Target, a histidine phosphatase family protein from Pseudomonas: MPIRLSFICHARTEAQRLGRFPQDEPAESKSLEKAGQLATVLKKPVRILCAPETRTLQTAHALGSEIEIVPALEEYDFGDWRGQSLSDLQESTPQALADWLSNPYAAPHHGESVQDLCLRVGAWLDEFREEGHFAVVTHPFVIRAAILHALAASTASFNLIDIEPLAVVDLRFNERWRLRF

Starting nanobody, numbered sequentially along the chain: QVQLQESGGGLVQAGGSLRLSCAASGRTLRDLHIGWFRQAPGKEREFVAAVRGYSGSTYYADSVKGRFTISRDNAKNTVFLQMNSLKPEDTAVYYCAGVIVARNLRSPDNYDYWGKGTQVTVSS

Predicted structure:
Amino acid sequence: MPIRLSFICHARTEAQRLGRFPQDEPAESKSLEKAGQLATVLKKPVRILCAPETRTLQTAHALGSEIEIVPALEEYDFGDWRGQSLSDLQESTPQALADWLSNPYAAPHHGESVQDLCLRVGAWLDEFREEGHFAVVTHPFVIRAAILHALAASTASFNLIDIEPLAVVDLRFNERWRLRF
Amino acid sequence: QVQLQESGGGLVQAGGSLRLSCAASGRTLRDLHIGWFRQAPGKEREFVAAVRGYSGSTYYADSVKGRFTISRDNAKNTVFLQMNSLKPEDTAVYYCAGVIVARNLRSPDNYDYWGKGTQVTVSS
């Protein structure tokens, strides 16, 4: 049963530009224009799966009109760190930040650990059973988790993967998930 | 349209136990983050416990850690709160709440769906 998931990172937000952890901010209009251009490069229209946040919905609507909301693709829960800048956390709670960056089981912000995120994304991938090509509009951390799952890679590699706004990552299933460039 | 219905409240002596149920309809538990909150007379609604939809990860207020356990039965689409070693200060109306997109699950302002509540009274 061939499956192709084209994971698409949401369009850029002000939070990303300013080095802040995300909240409910919208995507920037210039980046949404680029998302519309990406739609013309994607092949024949496919079903769009979308994380529930405003920034992912705006990006998905720039790609097409047949959108299904998938709660399992929601943003990493940054807990108490929502909206805060990395520089402020380095100043106020440097040990919590260091623990978070080095330990995939840590959740000093009272949200998700990296391990928790990887488990939910991996479970979603392994339960996905619809043949065809889907665009999957979601978040950088979710895409990192999807890549690690496809590669059977350690969560130690999570912070070695950078996902830029509107990046496209192809995962293909034929007996197992494979990362395709 | 998600609907939540609590049950299992009642009167119990200090040191006793109760099990609350929250039956969900309109959406599967895998798509919902569920929290338990409580409100004593004259006080603000406070966080008790929560469970994430897809992952099943659980969170507890410090005041109930080790005494309360949140769990799910996906076949019945029901969340439970097992309350052990109850104290008079646990006396409150207990509410089940739900939301599809998690933010801070400890804040009642981040939940969209609420049950009507069930009274728990702990006598000394």
């Amino acid at each position: 049963m061939p499956i192709r998931l084209s994971f698409i990172c949401h369009a850029r937000t002000e939070a990303q530009r300013l080095g802040r952890f995300p909240q409910d901010e919208p995507a920037e209009s210039k980046s949404l224009e680029k998302a519309g251009q990406l739609a013309t490069v994607l092949k024949k229209p496919v079903r769009i799966l979308c994380a529930p946040e405003t920034r992912t919905l705006q990006t998905a609507h720039a790609l097409g009109s047949e959108i299904e909301i998938v709660p399992a693709l929601e943003e990493y829960d940054f807990g108490d760190w929502r909206g805060q800048s990395l520089s402020d956390l380095q100043e106020s709670t440097p040990q919590a930040l260091a623990d978070w960056l080095s330990n995939p089981y840590a959740a000093p912000h009272h949200g998700e650990s990296v391990q928790d995120l990887c488990l939910r994304v991996g479970a979603w991938l392994d339960e996905f059973r619809e043949e065809g090509h889907f665009a999957v509009v979601t978040h950088p951390f979710v895409i990192r988790a999807a890549i690690l799952h496809a590669l059977a890679a350690s969560t130690a590699s999570f912070n070695l993967i950078d996902i830029e706004p509107l990046a496209v990552v192809d995962l293909r299933f034929n007996e197992r998930w494979r990362l395709r460039f | 349209q998600v609907q939540l219905q609590e049950s299992g409240g009642g009167l119990v002596q200090a040191g006793g136990s109760l099990r609350l149920s929250c039956a969900a309809s309109g959406r599967t538990l895998r798509d919902l983050h569920i929290g338990w909150f409580r409100q004593a007379p004259g006080k603000e609604r406070e966080f008790v416990a929560a469970v994430r939809g897809y992952s099943g990860s659980t969170y507890y207020a410090d005041s109930v850690k080790g005494r309360f356990t949140i769990s799910r039965d996906n076949a019945k689409n029901t969340v439970f709160l097992q309350m052990n070693s109850l104290k008079p200060e646990d006396t409150a109306v207990y509410y089940c709440a739900g939301v599809i997109v998690a933010r801070n699950l400890r804040s009642p302002d981040n939940y969209d769906y609420w049950g009507k509540g069930t009274q728990v009274t702990v006598s000394s």

The target's site combines loops, including the acidic E74, D77 and E112, with helical residues from D116 to E127. The nanobody meets it with all three of its binding loops, CDR1, CDR2 and CDR3. Every structure and binding outcome here is computed, not measured.

## Mutant 1: R106W

Problem: What does R106W, in the nanobody's CDR3, do?

Solution: Predicted affinity is essentially unchanged. Arginine grazes the target's H110, while tryptophan packs against it and hydrogen-bonds to its backbone. The closer contact brings no evident gain, and the starting design remains the running best.

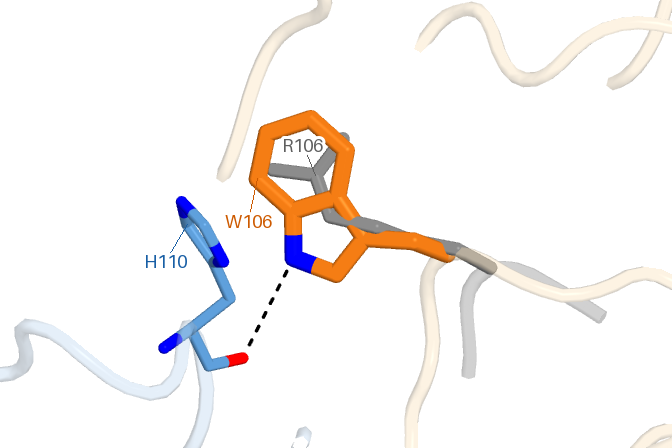
R106W beside H110, with the old side chain gray, the new one orange and the target blue. Here and below, any dashes link polar atoms that lie close in one sampled model; some don't hold up in repeat predictions, and the text doesn't count them.

## Mutant 2: D31G

Problem: How does D31G, in CDR1, fare?

Solution: It is a poorer predicted binder and is dropped. Aspartate rests against the target's P71. Glycine has no side chain to offer, but this mutant cannot be placed reliably, so its contacts are unknown.

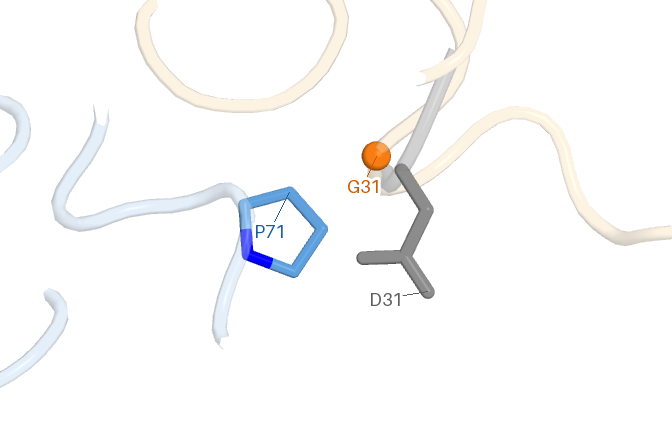
D31G with the target's P71.

## Mutant 3: R106H

Problem: What about R106H in CDR3?

Solution: It underperforms in silico and is discarded. Arginine only brushes the target's H110, and the histidine mutant yields no trustworthy pose, leaving the cause unclear.

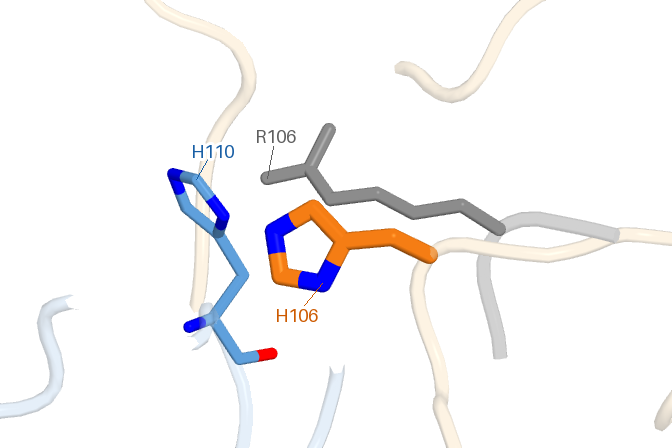
R106H with the target's H110.

## Mutant 4: N104G

Problem: What follows from N104G in CDR3?

Solution: Predicted affinity rises sharply, making this the running best. Asparagine skims the target's D80, whereas glycine hydrogen-bonds through its backbone to the target's D77. The nanobody's A102 also settles against D77, though its R103 loses a salt bridge to the target's D24. Glycine's small size and flexibility probably let the backbone approach the carboxylate.

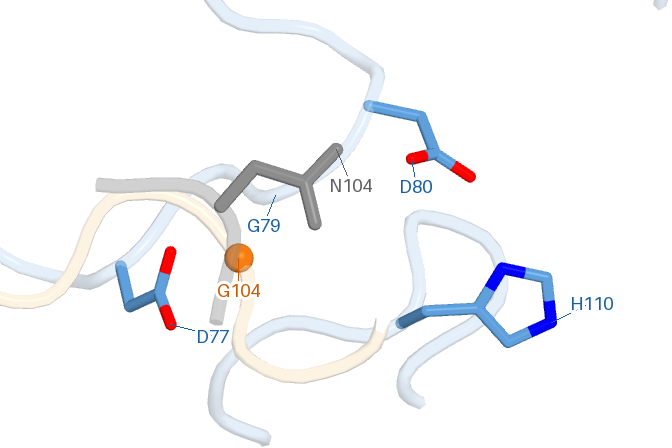
N104G with the target's D77, G79, D80 and H110.

## Mutant 5: V101F

Problem: How does V101F, in CDR3, compare with the running best?

Solution: It is predicted to destabilize the complex substantially and is dropped. Both side chains pack against the target's P52, but the nanobody's D31 now loses the target's P71, and its A102 loses D77. The bulky ring may displace its surroundings.

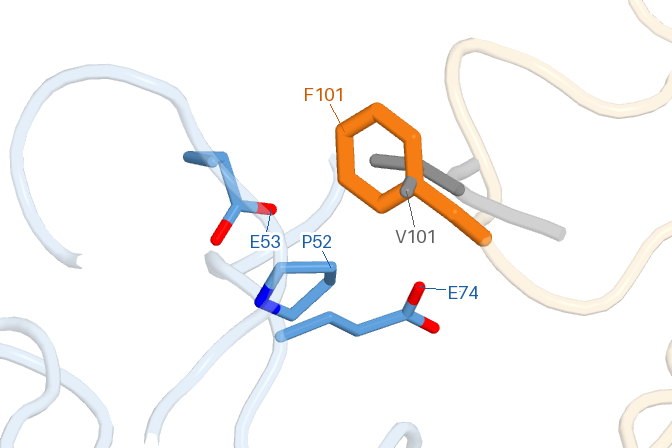
V101F with the target's P52, E53 and E74.

## Mutant 6: S107Q

Problem: What is the effect of S107Q in CDR3?

Solution: It is expected to hurt, so serine stays. Serine has no lasting target contact, and glutamine just reaches the target's D80. The nanobody's R52 gains a salt bridge to the target's E112, but its A102 stops packing against D77, possibly the costlier difference.

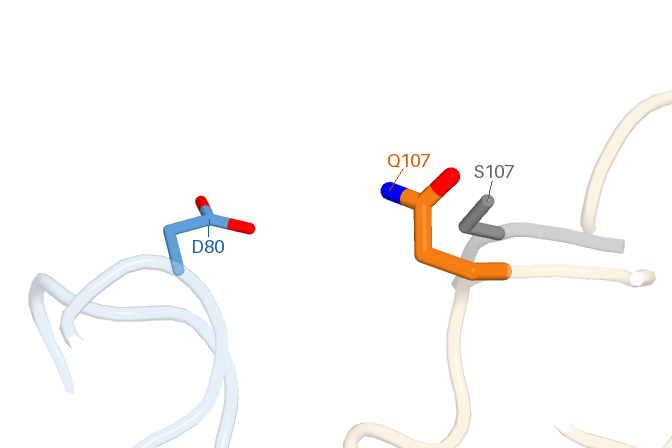
S107Q with the target's D80.

## Mutant 7: S57K

Problem: What does S57K do in CDR2?

Solution: It is predicted to stabilize the complex and joins N104G in the running best. Serine hydrogen-bonds to the target's D116. Lysine forms a salt bridge there and packs against both D116 and E112, so a long, positive side chain seems to suit this acidic patch.

Other contacts shift too. The nanobody's R52 gains a salt bridge to the target's E74 while nearing the like-charged R120, and its Y54 trades packing against A123 for a hydrogen bond to the W124 backbone. Hydrogen bonds from the nanobody's Y59 to D116 and its A102 to E74 disappear.

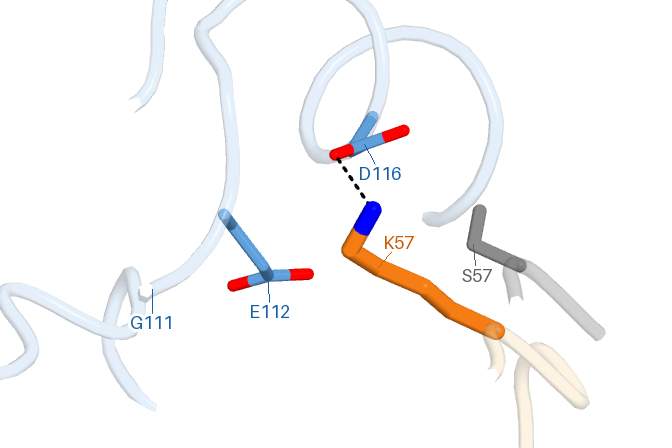
S57K with the target's G111, E112 and D116.

## Mutant 8: Y54G

Problem: How does Y54G, in CDR2, turn out?

Solution: Predicted affinity falls steeply, and tyrosine stays. It packs against the target's A72, R120 and W124 and hydrogen-bonds to E127 and the W124 backbone. The glycine mutant has no dependable pose, which suggests that this side chain anchors the loop.

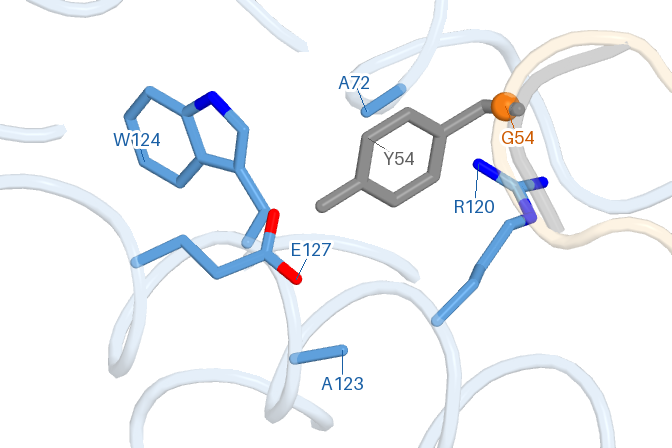
Y54G with the target's A72, R120, A123, W124 and E127.

## Mutant 9: Y54M

Problem: And Y54M, at the same position?

Solution: It is a much poorer predicted binder and is discarded. Methionine packs against the target's A72, A123 and W124, but tyrosine's hydrogen bonds are gone, and the nanobody's Y54 and S55 contacts with R120 go too. Hydrogen bonds regained by its Y59 and A102 do not compensate. Hydrophobic bulk alone apparently cannot replace a ring bearing a hydroxyl.

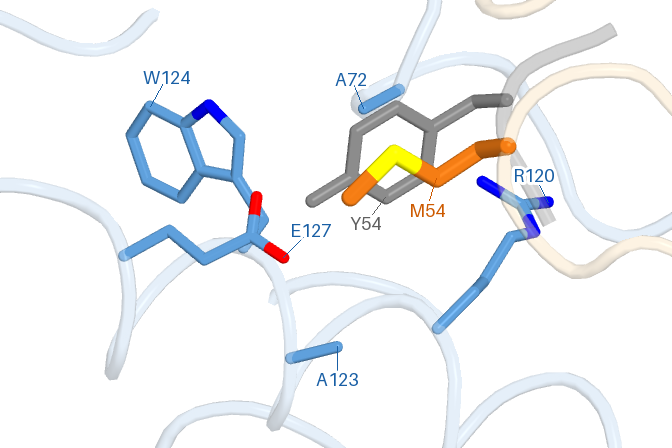
Y54M with the target's A72, R120, A123, W124 and E127.

## Mutant 10: R103W

Problem: What comes of R103W in CDR3?

Solution: It underperforms in silico and is dropped. Arginine packs against the target's D24 and R82, tryptophan against D24 and E53, and both hydrogen-bond to R82 through the backbone. Losing the R82 packing, or a positive charge near acidic residues, may be responsible.

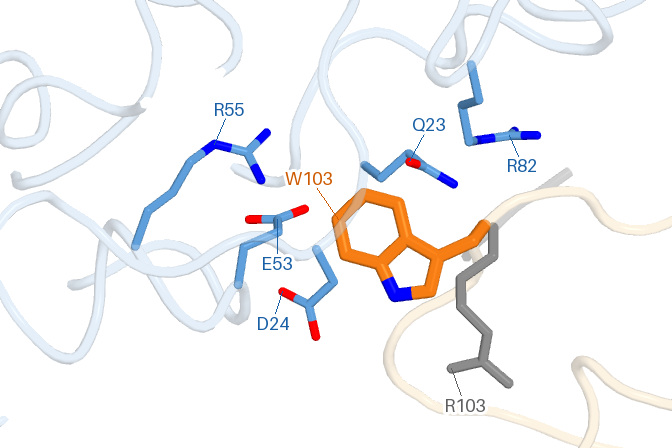
R103W with the target's Q23, D24, E53, R55 and R82.

## Mutant 11: D31G

Problem: How does CDR1's D31G fare alongside N104G and S57K?

Solution: It is again expected to hurt, so aspartate stays. Packing against the target's P71 dwindles to a faint touch, and the nanobody's Y54 loses its hydrogen bond to the target's W124 backbone. D31 may help seat the neighboring loop.

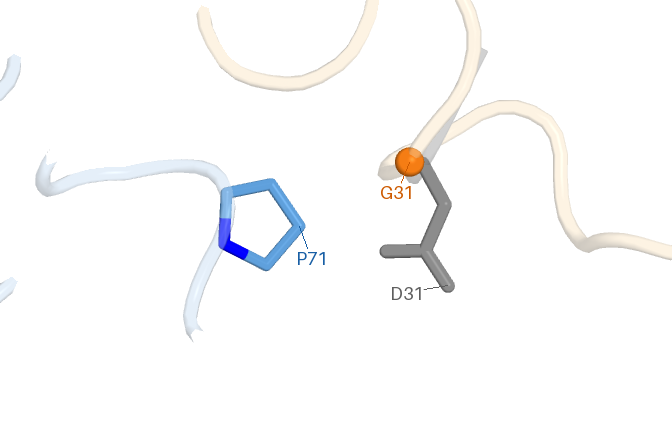
D31G with the target's P71.

## Mutant 12: R106L

Problem: What does R106L, in CDR3, do to the running best?

Solution: It outperforms in silico and is carried forward. Arginine by now packs against the target's H110, and so does leucine. The nanobody's Y59 and A102 regain hydrogen bonds to the target's G111 backbone and E74, respectively. Its Y54 and S55 lose packing against R120, and its R103 against D24.

The benefit may lie in this resettling. Contact with H110 cannot alone explain it, since tryptophan packs there without gain in the starting design.

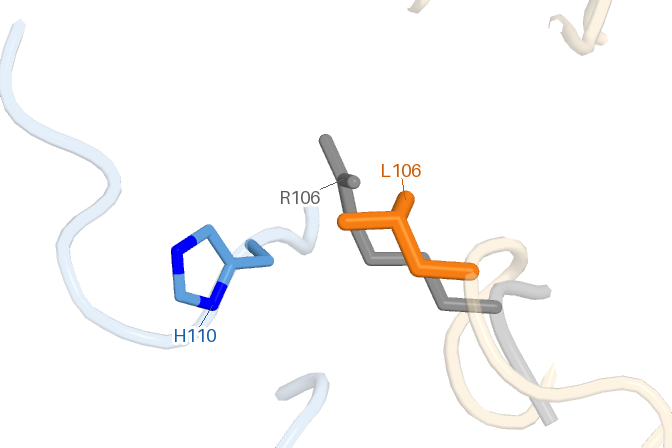
R106L with the target's H110.

## Mutant 13: S107Q

Problem: How does CDR3's S107Q behave next to L106?

Solution: Predicted affinity holds about level, and serine stays. Neither side chain keeps contact with the target. The earlier penalty evidently depends on the surrounding design.

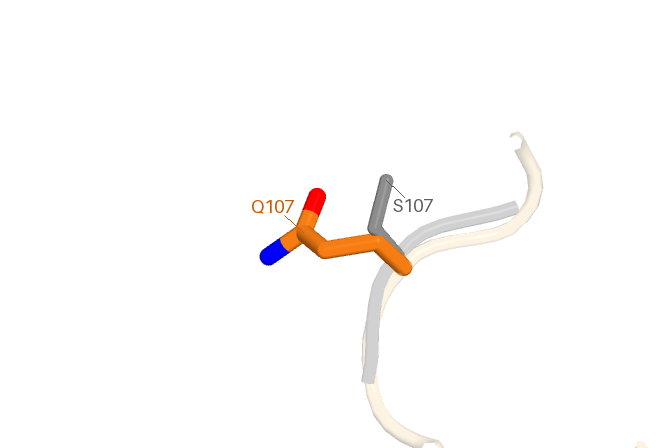
S107Q, with no target residue close enough to draw.

## Mutant 14: V101F

Problem: What does CDR3's V101F do in this background?

Solution: Predicted affinity falls, and valine stays. Phenylalanine keeps valine's packing against the target's P52 and E53 and adds D24 and E74. Those additions press a nonpolar ring against acidic residues, which may be a poor bargain.

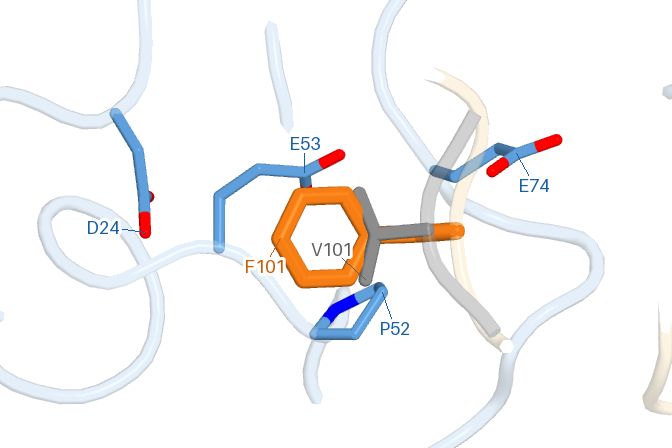
V101F with the target's D24, P52, E53 and E74.

## Mutant 15: A102V

Problem: What is the result of A102V in CDR3?

Solution: It is predicted to destabilize the complex and is dropped. Alanine's backbone hydrogen-bonds to the target's E74, while valine merely grazes E74 and D77. The nanobody's G104 loses its bond to D77, and its V101 and R103 lose packing against E53 and R82, although its Y54 and S55 return to R120. The branched side chain probably pushes CDR3 away.

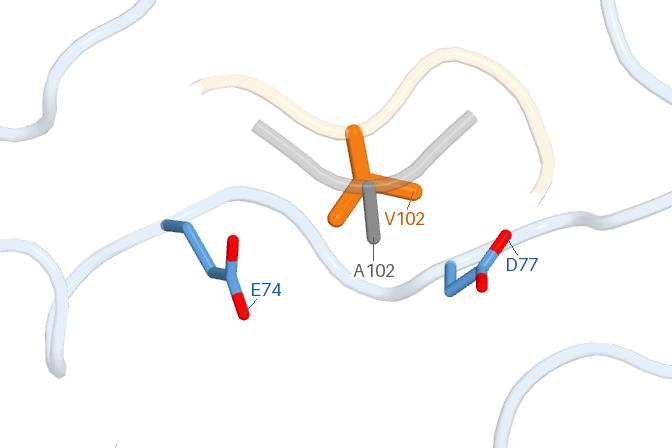
A102V with the target's E74 and D77.

## Mutant 16: R52G

Problem: How does R52G, in CDR2, compare?

Solution: It is a far poorer predicted binder and is discarded. Arginine forms salt bridges with the target's E74, D77 and E112, despite lying near the positive R120. The glycine mutant cannot be positioned reliably, consistent with the loss of a central charged anchor.

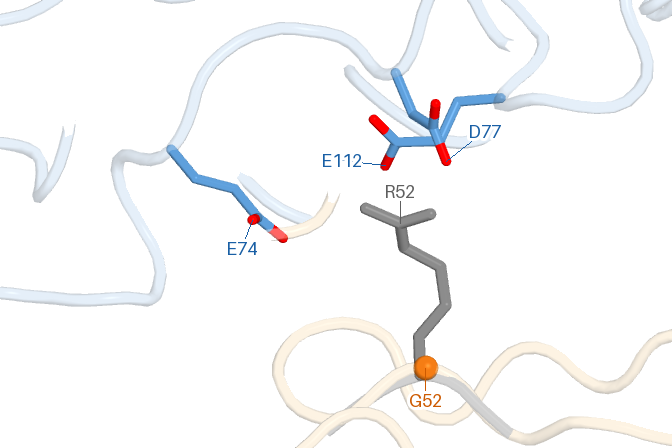
R52G laid onto the running best's pose, with the target's E74, D77 and E112.

## What this target wants

The best design overall combines S57K, N104G and R106L. It is a far better predicted binder than the start, and its interface is modelled with confidence.

Final sequence: QVQLQESGGGLVQAGGSLRLSCAASGRTLRDLHIGWFRQAPGKEREFVAAVRGYSGKTYYADSVKGRFTISRDNAKNTVFLQMNSLKPEDTAVYYCAGVIVARGLLSPDNYDYWGKGTQVTVSS

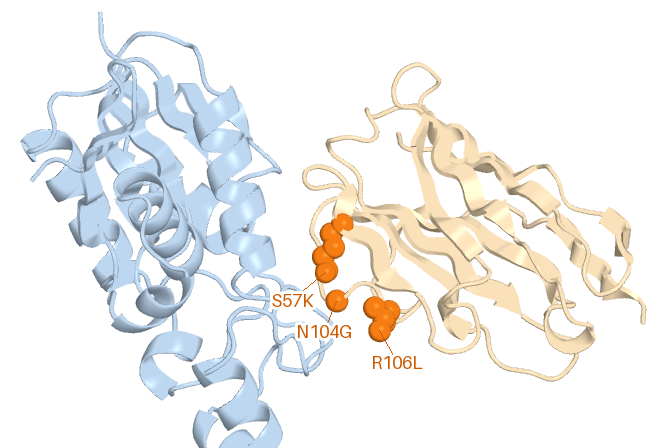
The final complex, with the target pale blue, the nanobody pale orange and the changed side chains as orange spheres.

In CDR2, the predictions favor positive side chains facing the target's acids: arginine at 52 for E74, D77 and E112, and lysine at 57 for D116. They favor tyrosine at 54, whose ring packs against the target's A72 and W124 and whose hydroxyl can bond to E127.

In CDR3, they favor small residues that let the backbone reach the target's E74 and D77: alanine at 102 and glycine at 104. Compact valine suits 101, beside the target's P52 and E53, arginine beats tryptophan at 103, and leucine is preferred at 106, against H110. In CDR1, D31 is worth keeping against the target's P71. The nanobody's R30, H33 and Y59 also make polar contacts, but their importance is untested.

The predictions argue against extra bulk at 101 and 102, glycine at 31, 52 or 54, methionine at 54 and histidine at 106, and they find no benefit in glutamine at 107. Well-placed charges and backbone hydrogen bonds appear to count for more here than simply touching more of the target.